The target is a bacterial CBS domain-containing protein, and the sequence shown may be just one domain of it. The binding site is largely helical and combines a hydrophobic patch with a cluster of arginines and several loops.

Target sequence: MANVQSILDQKGSAVFSISPEDALSHALLQLTEHKIGALLVLNEQGDIKGILSERDIIRHFSKKLEHLNTAQIKVREVMTTGVTYVKPHQSLEDCLQLMTAGRFRHLPVVDGEKVVGMISIGDVVKSALEERDFQIGELEHYITNAY

Starting binder, a 65-residue minibinder: MNEEDDFDYNEYDYLFAIEDNFEAIEEFKENGFTKERAKEILSLVYPKSFVDRFFERYGKEEYAR

Predicted starting complex, target first:
Amino acid sequence: MANVQSILDQKGSAVFSISPEDALSHALLQLTEHKIGALLVLNEQGDIKGILSERDIIRHFSKKLEHLNTAQIKVREVMTTGVTYVKPHQSLEDCLQLMTAGRFRHLPVVDGEKVVGMISIGDVVKSALEERDFQIGELEHYITNAY
Amino acid sequence: MNEEDDFDYNEYDYLFAIEDNFEAIEEFKENGFTKERAKEILSLVYPKSFVDRFFERYGKEEYAR
């Protein structure tokens, strides 16, 4: 049965992070460089302060007209606080329920006191569909070989 | 599914990005932003080719004035 750990095993466990005091321009470079949609925001002690997503950035600039002065904007001004996270043993269904209820696109994965990964809604959906295709294939194989 | 050449999300993240950008377009229009400003903002986080195709395909009705 697929779960959060199986997603991390398949996609990798890399976690990309940034400081709440970093410039937004630095965050934009990291998102582009790593081809990811969100960064975990950690303080110097490694405490989770938030998530900074592409959605957060777009929403920040959609609300009022400013020059796009991303070097003068701090990550903490744009990030989402109150981070929901999941554990490695949680099911794909648990993840989808959390993501749809809260309209989250990303969930950090925490094991004990340690961040061990990050998953996106696309990762969860992809894994759920792959699991169903596998189960269908196993059933078809059983049926065609039953005689 | 057909993904943009320089857009490296998995196909499901791409679909959710499209949905989110429809929401953003409504906010841009409500706040009086030009199409050109909206494209500039989206280009902060999305490849230019994705942004251009998005407005060609989905944004014509929103900015037809």
């Amino acid at each position: 049965m697929a779960n959060v750990q199986s997603i991390l095993d398949q996609k990798g466990s890399a976690v990309f992070s940034i400081s709440p005091e970093d410039a937004l321009s630095h965050a934009l470079l990291q998102l582009t460089e790593h081809k990811i949609g969100a960064l975990l925001v950690l303080n110097e002690q490694g405490d989770i302060k938030g998530i900074l997503s592409e959605r957060d950035i777009i929403r920040h600039f959609s609300k009022k007209l400013e020059h796009l002065n991303t070097a003068q904007i701090k990550v903490r001004e744009v990030m989402t606080t109150g981070v929901t996270y999941v554990k490695p043993h949680q099911s794909l269904e648990d993840c989808l329920q959390l993501m749809t209820a809260g309209r989250f696109r990303h969930l950090p994965v925490v094991d004990g006191e340690k961040v061990v990964g990050m998953i996106s809604i696309g990762d969860v959906v992809k894994s759920a569909l792959e699991e169903r295709d596998f189960q269908i294939g196993e059933l078809e194989h059983y049926i065609t070989n039953a005689y | 599914m057909n993904e943009e050449d320089d857009f490296d999300y998995n196909e499901y993240d791409y679909l959710f990005a499209i949905e989110d950008n429809f929401e953003a377009i409504e906010e841009f229009k409500e706040n009086g932003f030009t199409k050109e400003r909206a494209k500039e903002i989206l280009s902060l986080v999305y490849p230019k080719s994705f942004v251009d195709r998005f407005f060609e395909r989905y944004g014509k009705e929103e900015y037809a004035r």

No binding measurements enter this account; every structure and every effect is a prediction. Each variant is built on the baseline, the best design so far, and compared with it.

## Variant 1

What happens with Asp13→His, Phe16→Leu and Asn31→Tyr, all in the binder's first helix? Asp13 hydrogen-bonds to target Ser120 and the Gly122 backbone, Phe16 lies against target Arg105 and Ile121, and Asn31 hydrogen-bonds to the target's Ser62 backbone.

Result: The predicted effect is strongly negative, and the binder cannot be placed reliably. Disrupted hydrogen bonds or lost aromatic packing could be responsible, but the replacements cannot be judged separately.

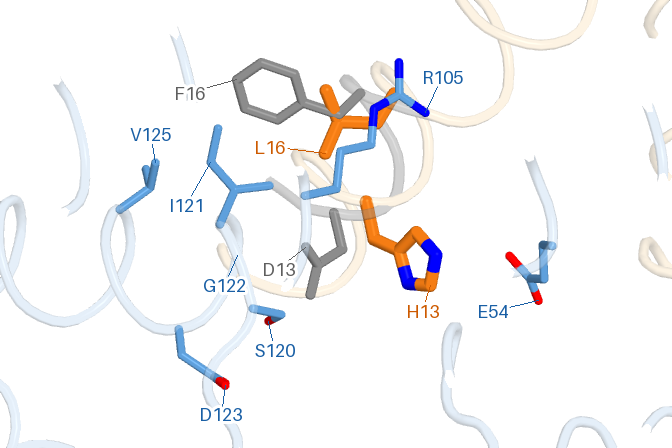
Asp13→His and Phe16→Leu near target Arg105, Ser120, Ile121 and Gly122, with old side chains gray, new ones orange and target residues blue. Throughout, dashed lines are the polar contacts of just the one model drawn; the text goes by what most predictions agree on, which may be fewer bonds.

## Variant 2

How does the binder respond to Tyr12→Phe, Asn31→Phe and Tyr46→Phe? Tyr12 rests on target Gly122, Val125, Lys126 and Leu129, Asn31 bonds to the target's Ser62 backbone, and the loop residue Tyr46 touches target Ile58.

Result: This is a poorer predicted binder. Phe12 and Phe46 keep the tyrosines' partners, while Phe31 leans on target Ser62 and Lys63 without the hydrogen bond. That missing bond is one plausible cause.

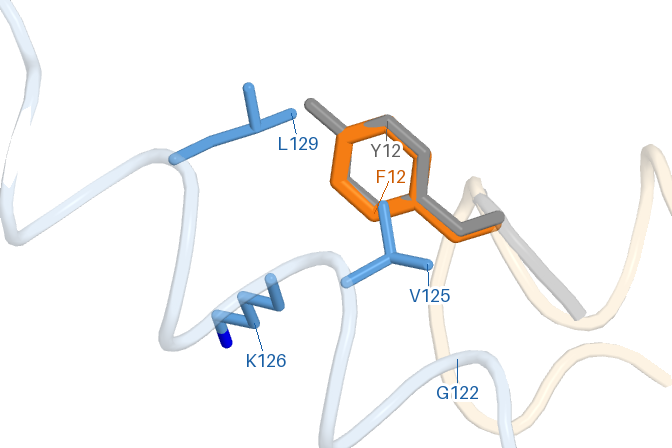
Tyr12→Phe with target Gly122, Val125, Lys126 and Leu129.

## Variant 3

What follows from Asp8→His, Glu27→Tyr and Leu44→Ala? Asp8, in the opening loop, touches target Lys35. Glu27 in the first helix hydrogen-bonds to target Ser62, and Leu44 in the second meets target Leu28 and Phe61.

Result: The variant is a much poorer predicted binder. His8 adds a hydrogen bond to target Glu54, but Tyr27 loses the one to Ser62, and Ala44 only grazes Leu28. Alanine's lone methyl group may leave the hydrophobic patch underfilled, though the other replacements could contribute.

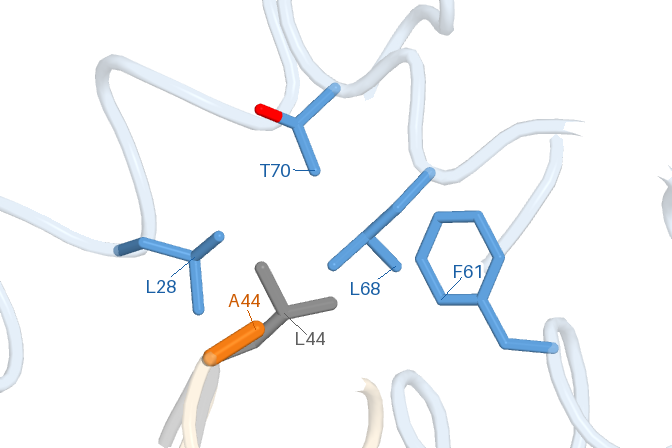
Leu44→Ala with target Leu28, Phe61, Leu68 and Thr70.

## Variant 4

What does Leu42→Trp do on its own? Leu42 sits in the binder's second helix, against target Ile58.

Result: The predicted effect is positive, and this variant becomes the baseline. Trp42 still contacts Ile58, and its broad ring probably covers that hydrophobic side chain more fully. The surrounding fit shifts too: binder Phe28 reaches target Phe61, while binder Leu44 leaves target Leu28.

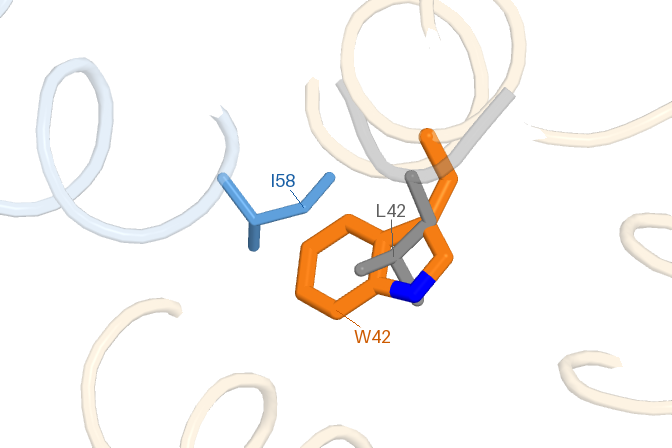
Leu42→Trp beside target Ile58.

## Variant 5

How do Asn10→Thr, Glu27→Asp and Phe33→Asn fare together? Asn10, just before the first helix, bonds to the target's Gly122 backbone and touches Lys126. Glu27 bonds to target Ser62, and Phe33, between the helices, covers target Ser62 and Leu65.

Result: The predicted effect is negative, and large. Asp27 keeps its hydrogen bond and gains a salt bridge to target Lys63, but Thr10 makes no lasting contact and Asn33 hardly reaches its partners. Binder Tyr12 also slips off target Val125 and Lys126. These losses seem to outweigh the new charge pair.

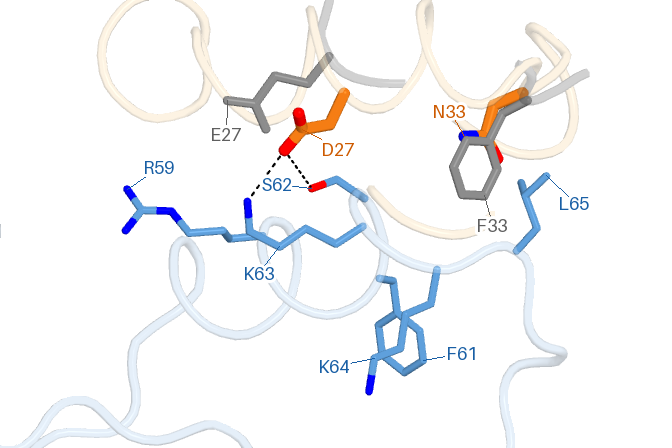
Glu27→Asp and Phe33→Asn near target Ser62, Lys63 and Leu65.

## Variant 6

What comes of Asp8→Tyr in the binder's opening loop? The aspartate lies against target Lys35.

Result: The predicted effect is neutral, so the baseline stays. Tyr8 gives up Lys35 and hydrogen-bonds to target Glu54, apparently exchanging one polar surface contact for another of similar worth.

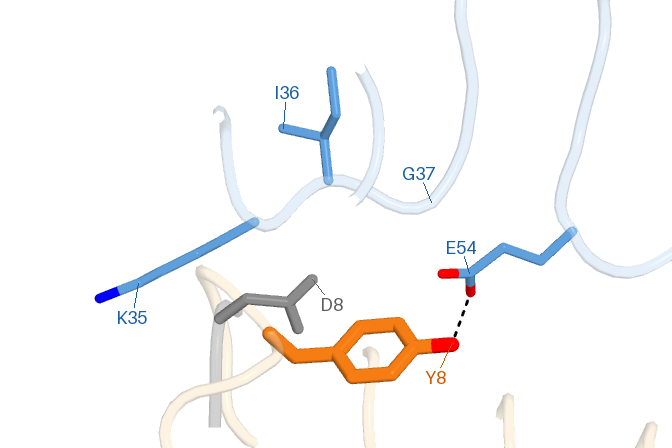
Asp8→Tyr with target Lys35, Ile36, Gly37 and Glu54.

## Variant 7

Does Val45→Met change the fit of the second helix? Binder Val45 nestles against target Glu54, Ile57 and Ile58.

Result: This is a far poorer predicted binder. Met45 keeps those partners and also reaches target Leu28, so the contacts alone do not explain the decline. A long, flexible side chain may be awkward in a space that suits compact valine.

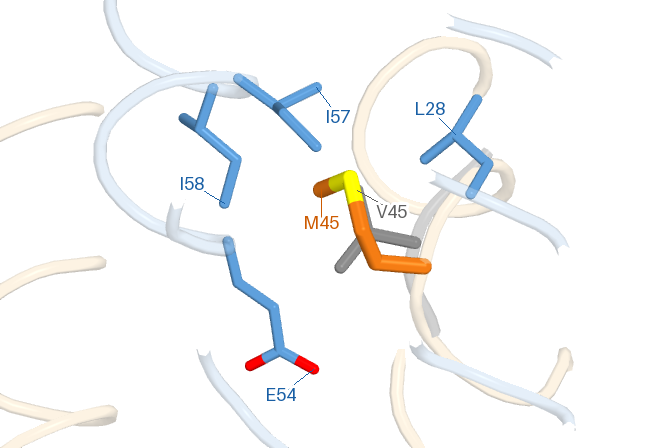
Val45→Met among target Leu28, Glu54, Ile57 and Ile58.

## Variant 8

What is the effect of Tyr12→Gln, Glu27→Tyr and Trp42→Tyr? Tyr12 spans target Gly122, Val125, Lys126 and Leu129, Glu27 bonds to target Ser62, and Trp42 covers target Ile58.

Result: The predicted effect is heavily negative, with no trustworthy arrangement of the complex. Polar glutamine may be a weak substitute for a ring on this largely nonpolar surface. Glu27→Tyr also appears in variant 3, however, so it is another suspect, as is the smaller ring at 42.

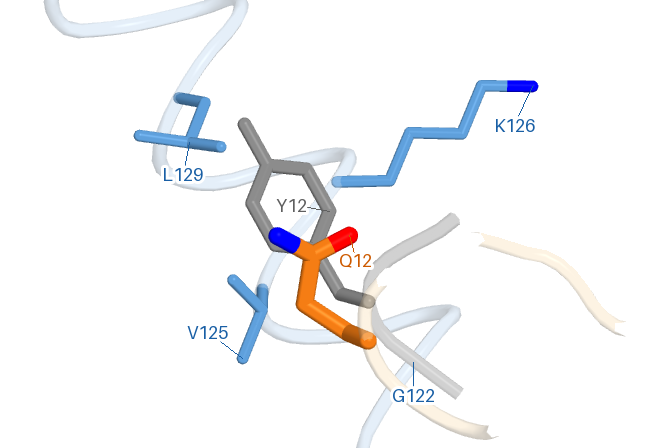
Tyr12→Gln with target Gly122, Val125, Lys126 and Leu129.

## Variant 9

What about Tyr12→Phe alone? It removes the hydroxyl from the binder ring that lies on target Gly122, Val125, Lys126 and Leu129.

Result: The variant is about as good a predicted binder as the baseline, which stays. Phe12 retains all these contacts, suggesting that the hydroxyl adds little. Variant 2's decline therefore more likely arises at position 31 or 46, although its baseline differs.

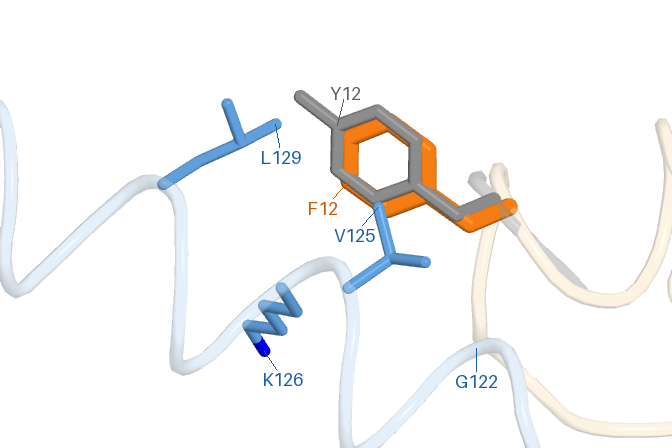
Tyr12→Phe against target Gly122, Val125, Lys126 and Leu129.

## Variant 10

Where do Asp13→Ala, Phe28→Leu and Asn31→Glu lead? Asp13 bonds to target Ser120 and Gly122, despite the like charge of target Asp123 nearby. Phe28 meets target Ile58, Phe61 and Ser62, and Asn31 bonds to the Ser62 backbone.

Result: The predicted effect is sharply negative, and the binder's position becomes uncertain. Alanine removes the possible repulsion but also the side chain's hydrogen bonds, and leucine offers less surface than phenylalanine. As in variant 1, positions 13 and 31 change together, so neither can be singled out.

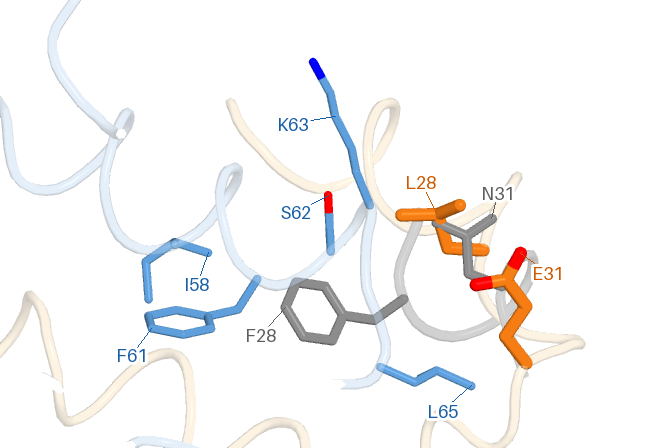
Phe28→Leu and Asn31→Glu near target Ile58, Phe61 and Ser62, with the variant laid onto the earlier design's pose.

## Variant 11

How do Tyr9→Met, Glu19→Met and Glu40→Arg play out? Tyr9 in the opening loop only brushes target Glu54, Glu19 in the first helix has no consistent partner in this baseline, and Glu40 in the second touches target Leu68.

Result: A poorer predicted binder emerges. Neither methionine holds a target contact, and Arg40 stays on Leu68 while binder Arg37 loses it. The contacts give no clear explanation, though the added positive charge may be unwelcome near a site rich in lysine and arginine.

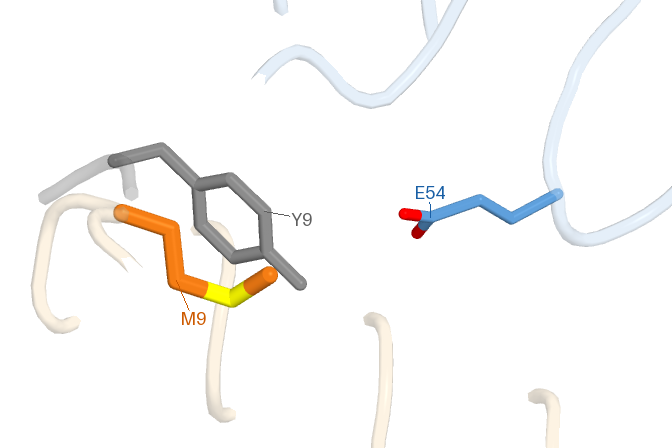
Tyr9→Met near target Glu54.

## Variant 12

What do Phe7→His, Phe22→Leu and Ile41→Val bring? Phe7 in the opening loop and Phe22 in the first helix have no regular target contact. Ile41, in the second helix, lies against target Phe61 and Leu68.

Result: This is a better predicted binder, and all three replacements join Trp42 in the baseline. His7 touches target Ile36, Leu22 stays off the target, and Val41 keeps Phe61 while trading Leu68 for Ile58. The smaller valine may seat the helix more comfortably, but no replacement can claim the gain alone.

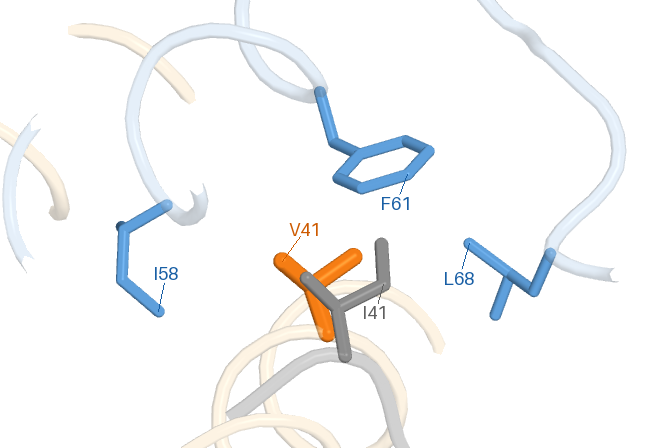
Ile41→Val with target Ile58, Phe61 and Leu68.

## Variant 13

Does Asp6→Glu matter? Binder Asp6, in the opening loop, makes only glancing contact with target Lys35.

Result: The predicted effect is negligible, and the baseline holds. Glu6 is just as marginal, as might be expected when an acid at the interface's edge grows by one carbon.

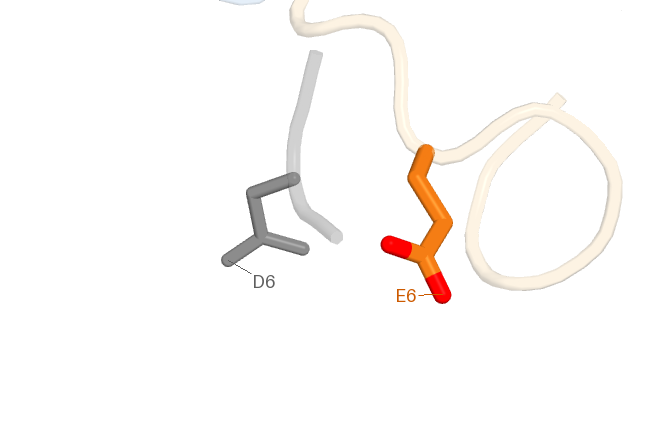
Asp6→Glu, with the old binder laid onto the new pose and no target residue close enough to be drawn.

## Variant 14

What happens with Glu23→Pro, within the binder's first helix? Glu23 forms a salt bridge with target Arg103.

Result: The variant is a much poorer predicted binder. Pro23 has no stable target contact, and binder Glu27 also loses a salt bridge to target Arg59. Proline lacks the backbone NH that helical hydrogen bonding needs, so it may distort the helix besides removing a charge.

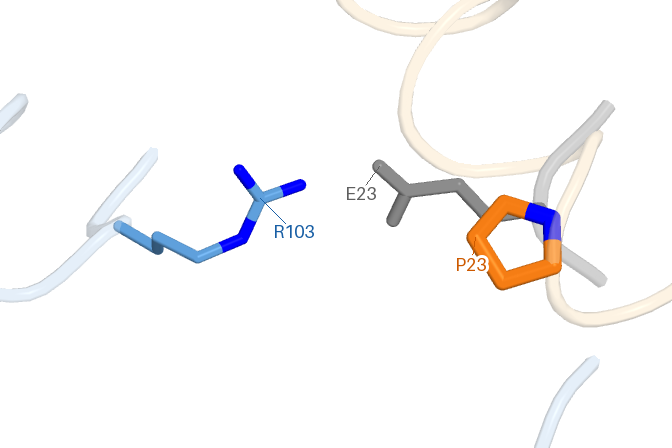
Glu23→Pro near target Arg103.

## Variant 15

And Glu19→Met, one helical turn earlier? In the current baseline, binder Glu19 forms salt bridges with target Arg103 and Arg105.

Result: The predicted effect is about nil, and the baseline is kept. Met19 engages neither arginine, but binder Asp20 and Glu23 may supply enough negative charge. Salt bridges here can evidently be expendable, which hints that proline's backbone effect matters in variant 14.

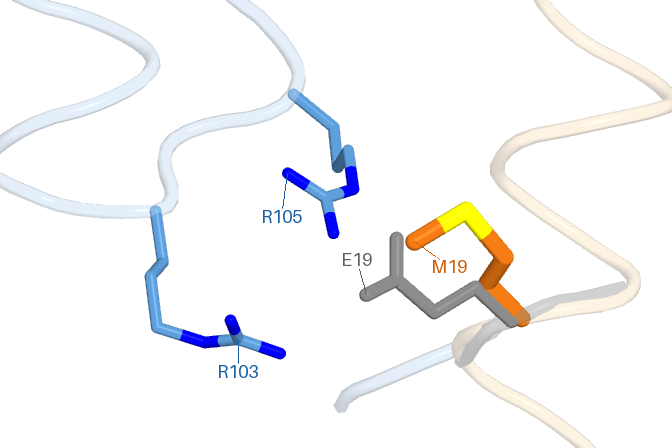
Glu19→Met near target Arg103 and Arg105.

## Variant 16

What do Asp6→Glu, Asp8→Tyr and Tyr14→Ile do together? Asp6 skims target Lys35, Asp8 shares a backbone-to-backbone hydrogen bond with it, and Tyr14 in the first helix has no settled target partner.

Result: This is a comparable predicted binder, and nothing is carried forward. Glu6 remains peripheral, Ile14 stays clear of the target, and Tyr8 drops the Lys35 bond while just reaching target Glu54. These positions seem to contribute little.

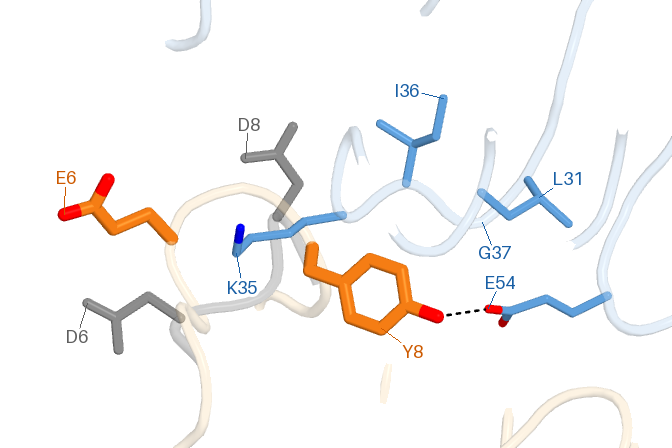
Asp8→Tyr and Asp6→Glu near target Lys35, Ile36 and Glu54.

## Variant 17

How does Asp8→Tyr behave alone on this baseline? The backbone of binder Asp8 is hydrogen-bonded to that of target Lys35.

Result: The predicted effect is again neutral, leaving the baseline in place. Tyr8 lies against target Ile36 and Glu54 and hydrogen-bonds to the latter. As in variant 6, the new contacts probably just offset the old one.

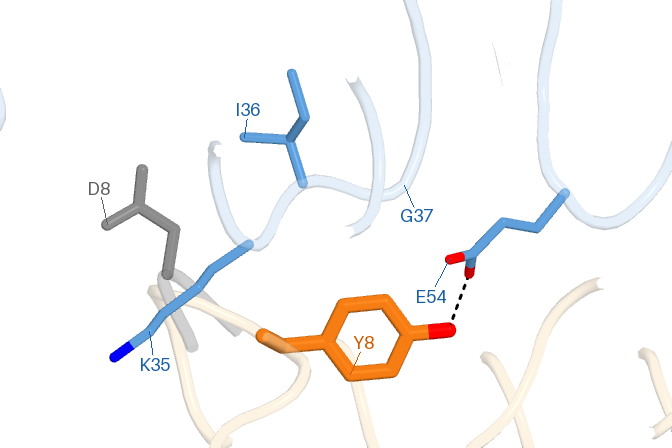
Asp8→Tyr with target Lys35, Ile36, Gly37 and Glu54.

## Variant 18

What if Asp6→Glu and Asp8→Tyr are combined with Gly59→Ile? Asp6 grazes target Lys35, Asp8 bonds to its backbone, and Gly59, in a loop late in the binder, makes no persistent target contact.

Result: The variant is neither a better nor a poorer predicted binder, and the baseline stands. Glu6 remains marginal and Ile59 stays away from the target. Tyr8 hydrogen-bonds to target Glu54 while binder Tyr9 loses that bond, which looks like an even exchange.

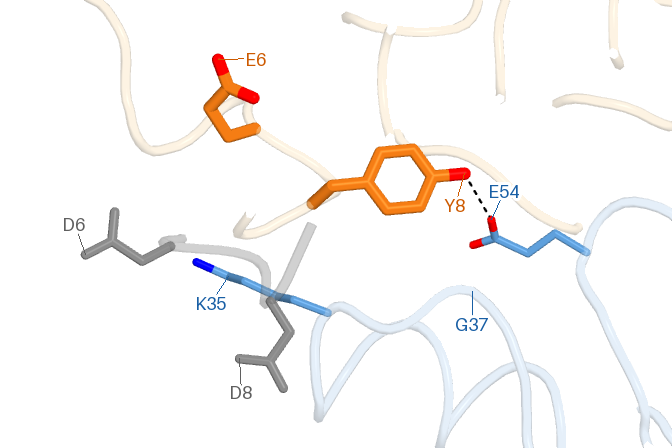
Asp8→Tyr and Asp6→Glu near target Lys35, Gly37 and Glu54, with the old binder laid onto the new pose.

## What this target wants

The best design overall is variant 12, which carries Phe7→His, Phe22→Leu, Ile41→Val and Leu42→Trp. It is a far better predicted binder than the starting design, and its interface is modelled with confidence.

Final sequence: MNEEDDHDYNEYDYLFAIEDNLEAIEEFKENGFTKERAKEVWSLVYPKSFVDRFFERYGKEEYAR

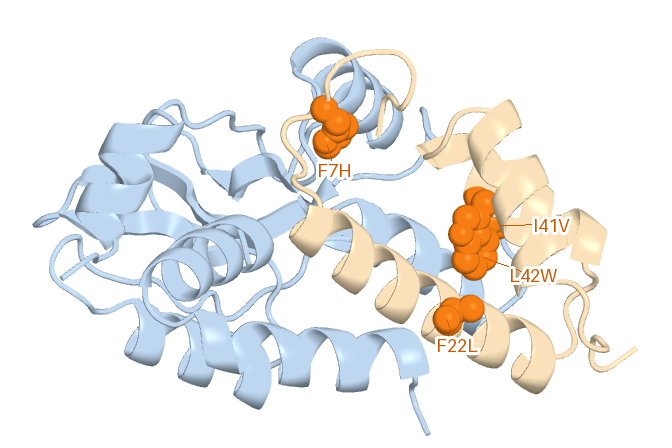
The final complex, with the target pale blue, the binder pale orange and side chains that differ from the start as orange spheres.

The predictions favor well-sized hydrophobic side chains on the target patch around Ile57, Ile58 and Phe61. In the binder, that means a large tryptophan at 42 and a compact valine at 45, each supported by a single replacement. Val41, Leu44, Phe28 and Phe33 complete this face, with evidence only from combined replacements.

Along the first helix, the predictions favor an aromatic ring, tyrosine or phenylalanine, at binder position 12 over target Val125 and Leu129, with Phe16 kept against target Ile121. Binder Asp20, Glu23 and Glu27 supply acids facing the target's arginines, while Glu19 appears dispensable. Binder Asn10 and Asp13 hydrogen-bond around target Gly122, and binder Asn31 to target Ser62. Every variant altering one of these three fares worse, though always alongside other changes.

Binder positions 6, 8, 14 and 59 tolerate the replacements tried, without predicted gain. The predictions argue against proline at 23, methionine at 45, and combinations that shrink the hydrophobic face or remove those hydrogen bonds. An added contact is not in itself a sign of better predicted binding.